Nanobody design against a Sphingopyxis WYL domain-containing protein

The target is a WYL domain-containing protein from Sphingopyxis: MNIIELAVEALDRAIPLCILYEGKPKTIEVHAVGLSVKDNAPVIRGFQIDGEASRPLPCWALLRVDKIEEAGFGTPTSDAPRPGYVQGDKQMSKIIREIVL

The starting nanobody, numbered sequentially rather than by an antibody scheme: QVQLVESGGGSVQAGGSLRLSCAASGNISSIKAMGWFRQGPGKEREGVASIRISTGTTYYTDSVKGRFTISQDNAKNTIYLQMNSLKPEDTAMYFCAGNALEYTSSGIRRRKLYWGRGTQVTVSS

Here is the predicted structure of the unmutated complex.
């Protein structure tokens, strides 16, 4: 599976996605997968629950797929949707998959 | 499997009220959230209101805030949409939806979105 397919599967299975992002390990709960409004490049809306971040965890992030070096499924579960998720993410020009309900 | 059955649709004059019900049956313990979506003529289906079953936390789209109220009766496995101050723009087929976490035969957990058949709401001027 490519990274987009892994992110969609993690969303659908309600499991975290573990990624190496710009060399930093992150565990995220996927909420949406789509294309950036800036350049139509693939992006993931995630709620980061563990790993390295520039902000205190847990936190929301919009992650570029082209900066993900490795990805795999995490455990035990994703508790998405998290409070603060907004349907129809304005930072995405197209939504490939998003959490519903 | 989950079945969702809507009721309470009908025709009313602008400014009137209707109450929709959606009864869930089957594997209802797997349901984490329920809500209403609507689809007007020539329009895409849109979310209207939802409720998280375990917490009672609600969400409303902006166009219905203050006019519509979603509620639940867990003893009856039913959610309600009280629609007040109805406008012609509210005319649509209203669908109940439920989001479940279900296990496959191999033990893999997956989200499953269930839909009712819909109930028509018509608001005339």
């Amino acid at each position: 599976m490519n990274i987009i397919e892994l992110a969609v599967e993690a969303l659908d299975r309600a499991i975290p996605l573990c990624i190496l992002y710009e060399g930093k390990p992150k565990t995220i709960e996927v909420h949406a997968v789509g294309l950036s409004v800036k350049d139509n490049a693939p992006v993931i809306r995630g709620f980061q629950i563990d790993g390295e971040a520039s902000r205190p965890l847990p936190c929301w992030a919009l992650l570029r797929v082209d900066k993900i070096e490795e990805a795999g499924f995490g455990t035990p579960t994703s508790d998405a949707p998290r409070p603060g998720y907004v349907q129809g993410d304005k930072q995405m020009s197209k939504i490939i998959r998003e959490i519903v309900l | 499997q989950v079945q969702l059955v809507e009721s309470g649709g009908g025709s009313v004059q602008a400014g009137g009220s209707l109450r929709l019900s959606c009864a869930a049956s089957g594997n209802i313990s797997s349901i984490k959230a329920m809500g209403w979506f609507r689809q007007g003529p020539g329009k895409e289906r849109e979310g209207v209101a939802s409720i998280r079953i375990s917490t009672g936390t609600t969400y409303y789209t902006d166009s219905v805030k203050g006019r519509f109220t979603i509620s639940q009766d867990n003893a009856k496995n039913t959610i309600y949409l009280q629609m007040n101050s109805l406008k012609p723009e509210d005319t649509a087929m209203y669908f109940c939806a439920g989001n479940a976490l279900e296990y496959t035969s191999s033990g893999i957990r997956r989200r499953k979105l269930y839909w009712g058949r819909g109930t028509q709401v018509t608001v005339s001027s």

All structures and binding effects here are computed, not measured.

1. The binder changes A33M+R52I+R109L+R111N are strongly disfavored by the calculation, which finds no reliable pose. In the starting design, A33 and R52 contact target L101, and R109 hydrogen-bonds to the backbone of target A14. R111, in CDR3, bonds to the backbone of target L11, D12 and A80 while resting against A14 and I99. Removing three arginines probably costs too much hydrogen bonding, though no single change can be blamed.

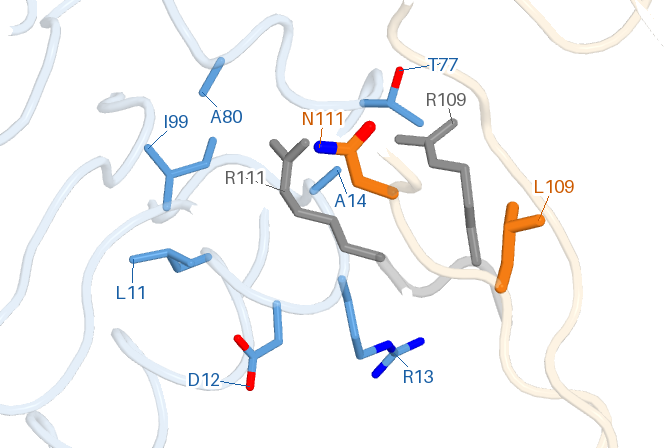
Binder R111N and R109L near target L11, D12, A14, T77 and A80, with old side chains gray, new ones orange and target residues blue. The close-ups each come from a single predicted structure, whose polar contacts are dashed; only those that persist from model to model count as bonds in the text.

2. R111M+L113H comes out far behind in the prediction, again without a dependable pose. Methionine keeps much of arginine's length but lacks its hydrogen-bonding tip, and histidine puts a polar ring where binder L113 lies against target V100. Either could undermine the CDR3 contacts.

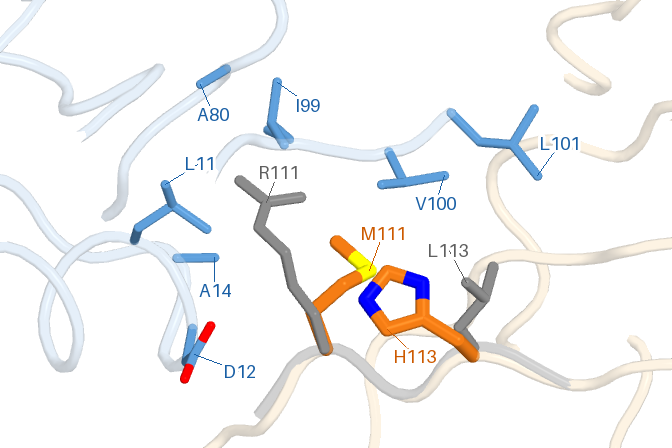
R111M and L113H laid onto the earlier pose, with target L11, D12, A80 and V100.

3. For G35S+S50K+R52K+R109M, the predicted effect is strongly negative, and the binder cannot be placed with confidence. Binder G35 and S50 only graze target L101, so larger side chains may crowd it. The arginines contacting target P81 and A14 are replaced too, which leaves the cause open.

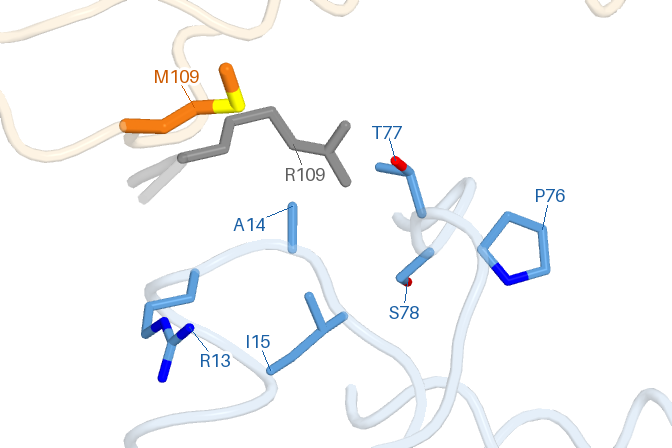
R109M beside target R13, A14 and T77.

4. T55S+R109K is predicted to be helpful and becomes the running best. Binder position 55, in CDR2, makes no lasting contact before or after. K109 gives up arginine's contacts with target A14 and T77 and merely brushes R13, while binder R52 loosens from target P81. The contacts don't explain the gain, but they suggest that R109's hydrogen bond is dispensable.

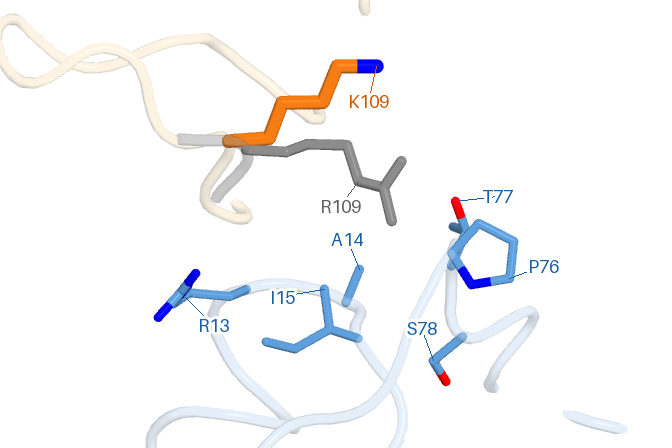
R109K with target R13, A14 and T77.

5. K32R+T57Y is predicted to be harmless but no better, so it is not kept. Neither original residue holds the target steadily. Now R32, in CDR1, bonds to the backbone of target S78, and Y57, in CDR2, lies against target P83. Added contacts need not improve a prediction.

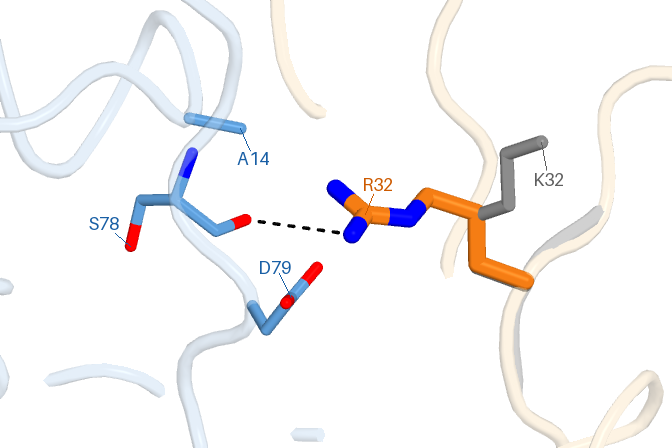
K32R near target S78 and D79.

6. L101I+R110Y falls far behind the running best in the prediction, with no trustworthy pose. Binder L101, in CDR3, rests on target A14, and in the running best R110 forms salt bridges with target E9 and D12. Tyrosine has no charge to offer these acidic helix residues, and isoleucine's different branching may also fit poorly.

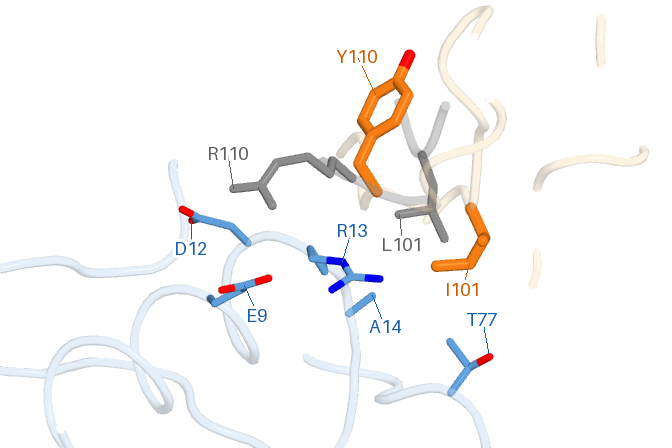
Binder R110Y and L101I with target E9, D12, R13 and A14.

7. The calculation heavily disfavors G98E+N99A and settles on no clear pose. Both CDR3 positions face L101, the target's last residue: G98 skims it, and N99 contacts it and bonds to its backbone. Alanine cannot make that side-chain bond, while glutamate brings bulk and negative charge near a leucine and the chain's acidic end.

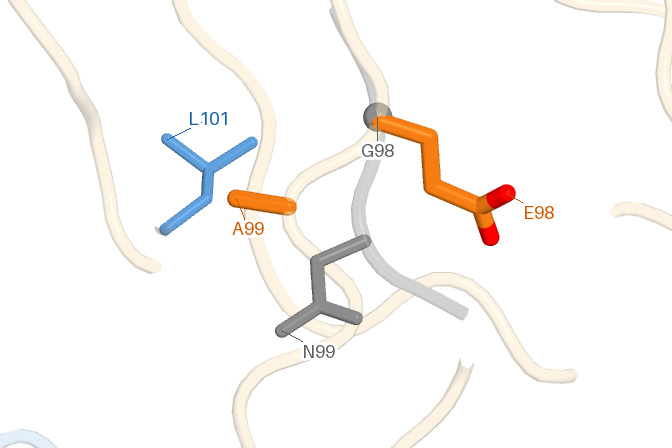
N99A and G98E overlaid on the earlier pose beside target L101.

8. L101A+K109S is predicted to be very harmful. The binder shifts: its A101 loses leucine's contact with target A14 and just reaches T77, while S109 bonds to the backbone of target R13. New framework contacts form with target P81, G84 and Y85, but several with V100 and L101 disappear. The binder's leucine may help hold the original orientation.

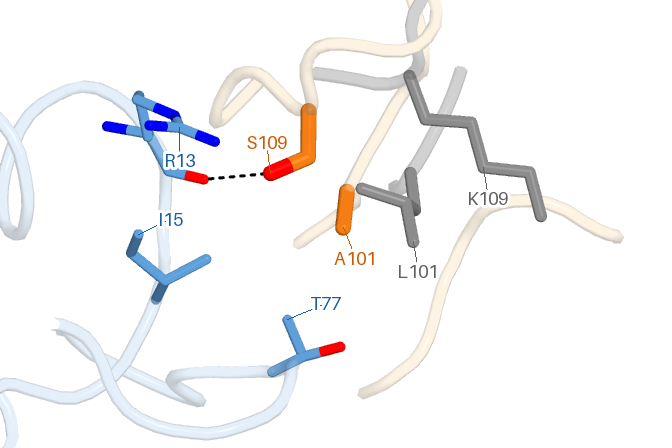
Binder L101A and K109S near target R13, I15 and T77, with the old binder laid onto the new pose.

9. I28V+M34L+R52K+T57Y comes out ahead in the prediction, and all four changes carry forward. In CDR1, position 28 stays clear of the target and position 34 still grazes target L101. CDR2 changes more. Where R52 only brushed target P81, K52 rests against it, bonds to the backbone of D79 and P81, and forms a salt bridge with D79. Y57 again meets target P83. Lysine's compact charged tip seems to suit this loop, although the change is not isolated and also appears in design 3.

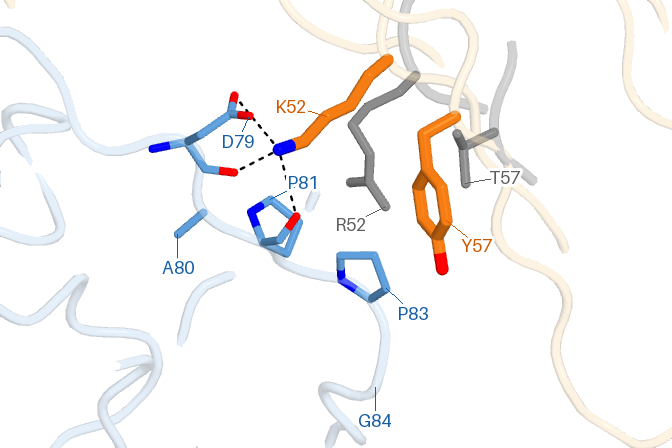
R52K and T57Y with target D79, P81 and P83.

10. The predicted effect of S50M+K52H is large and negative. Binder M50 makes fuller contact with target L101, and H52 still touches target P81, but lysine's salt bridge and hydrogen bonds vanish. Histidine is shorter and mostly uncharged, which plausibly explains that loss. Binder L113 also leaves target L101, and a few contacts gained elsewhere do not compensate.

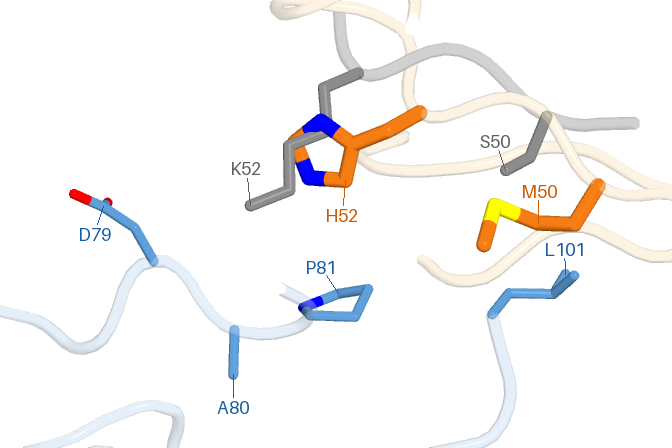
K52H and S50M with target D79, P81 and L101.

11. S50T+Y57T+N99P+L101W is sharply disfavored by the calculation, leaving the pose uncertain. T57 removes the ring lying on target P83, and T50 adds bulk near target L101. In CDR3, proline cannot supply N99's hydrogen bond to that residue, and tryptophan may be too large for the leucine's place beside target A14.

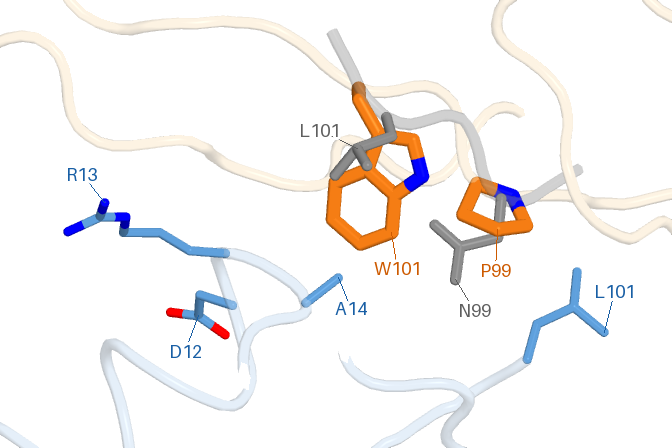
Binder L101W and N99P placed on the earlier pose, with target R13, A14 and L101.

12. L34H+Y57W comes out about level in the prediction, and the running best stays. Binder H34 grazes target L101 as leucine does, and W57 takes over tyrosine's contact with target P83. Either aromatic ring appears acceptable against this proline.

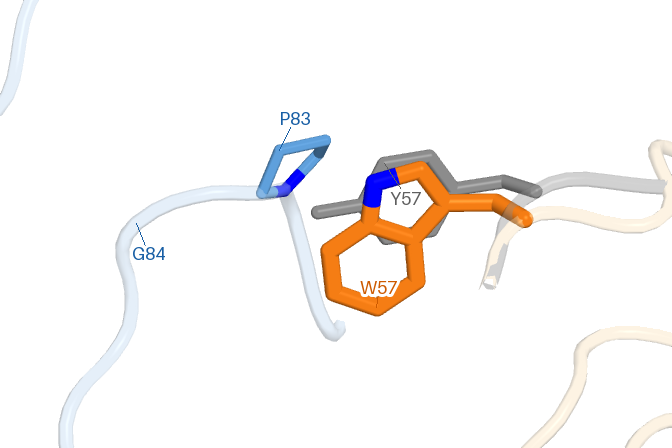
Y57W beside target P83 and G84.

13. L34M+K52R+K109R+R110M is predicted to do considerable harm. The first three changes restore starting residues. M34 alters little, and R109 regains target A14 and T77, but R52 keeps only the contact with target P81, losing lysine's polar bonds. M110 lies against target D12 and R13 without the salt bridges to E9 and D12. Losing charge pairs at both sites is a likely cause.

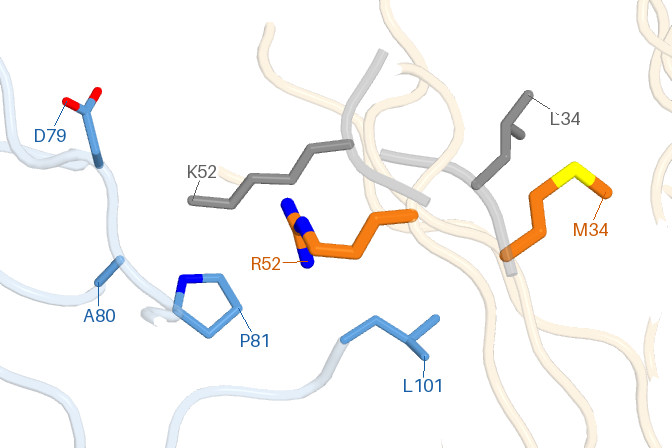
K52R and L34M with target D79, P81 and L101.

14. With L34I+L101H+I108L+L113D, the prediction drops far behind and yields no convincing pose. Two changes are conservative, at binder position 34 and at 108, which leans on target R13. The others put polar groups at nonpolar contacts: histidine by target A14, and aspartate by target V100 and L101. Those are the likelier culprits.

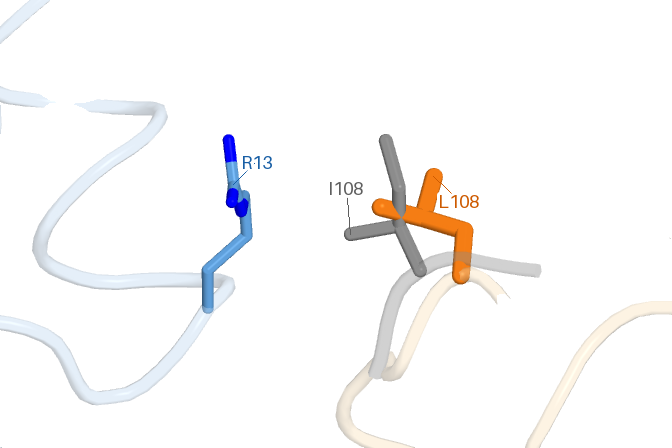
I108L superimposed on the earlier pose beside target R13.

15. Y57W+A97S is favored by the calculation and becomes the running best. Binder W57 now spreads across target P81, R82 and P83, while S97 loses alanine's faint contact with target L101. Binder Y59 gains a contact with that leucine, A33 loses one, and N99 loses its hydrogen bond there. K52 rests less on target P81 but keeps its polar bonds. The broader ring may help, yet Y57W brings no gain in design 12, so its partner change probably matters.

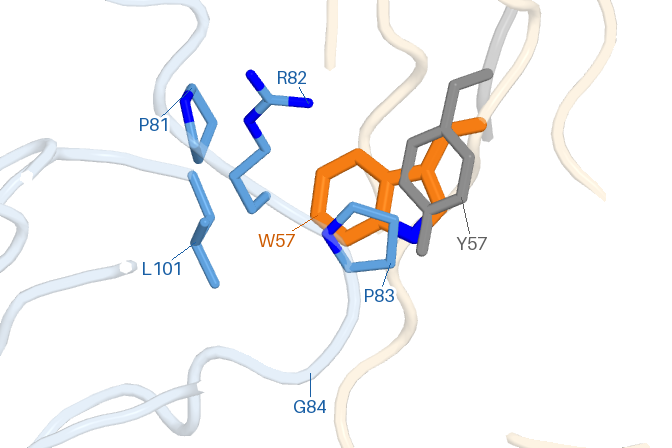
Y57W with target P81, R82 and P83.

16. K52T+K109I+R111V+L113N comes out far behind in the prediction, without a credible pose. Threonine cannot form K52's salt bridge with target D79, and valine lacks R111's reach to the backbone of target L11 and A80. N113 puts a polar group against target V100, while I109 replaces only a light touch on target R13. Several anchors probably go at once.

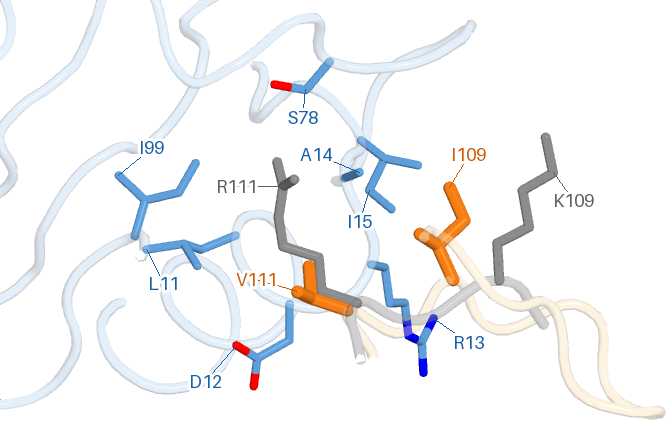
R111V and K109I laid onto the earlier pose, with target L11, D12, R13, A14 and I99.

The overall best is design 15, carrying I28V+M34L+R52K+T55S+T57W+A97S+R109K. It is predicted to be far better than the start, with a confidently modelled interface.

Its sequence is: QVQLVESGGGSVQAGGSLRLSCAASGNVSSIKALGWFRQGPGKEREGVASIKISSGWTYYTDSVKGRFTISQDNAKNTIYLQMNSLKPEDTAMYFCSGNALEYTSSGIKRRKLYWGRGTQVTVSS

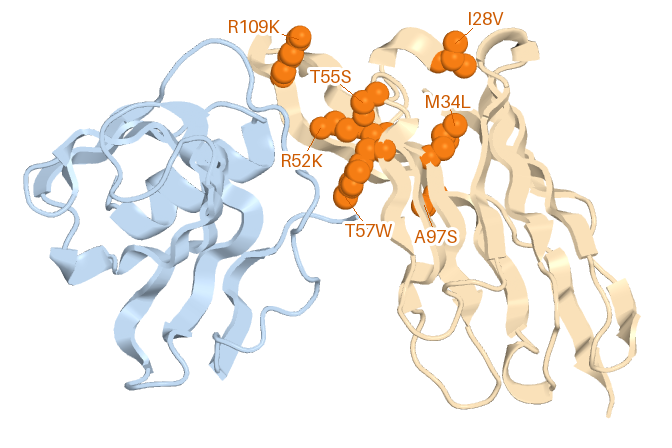
The whole final complex, with the target pale blue, the binder pale orange and side chains that differ from the start as orange spheres.

Since every design combines changes, what this target wants at each position is an inference. At the target's helix and adjoining loops, the predictions favor binder R110 to pair with E9 and D12, and R111 to bond to the backbone of L11, D12 and A80. Along the target's D79 to P83 loop, they favor lysine at binder position 52 and an aromatic ring at 57, tryptophan in the best design.

They also favor keeping the nonpolar contacts: binder L101 on target A14, I108 on target R13, F37 and L113 on target V100, and Y59 on target L101. Designs that remove the positive charge at binder position 52, 110 or 111, make 113 polar, replace 99 or 101, or enlarge 35, 50 or 98 all fare much worse in the calculation, so these are the changes to avoid.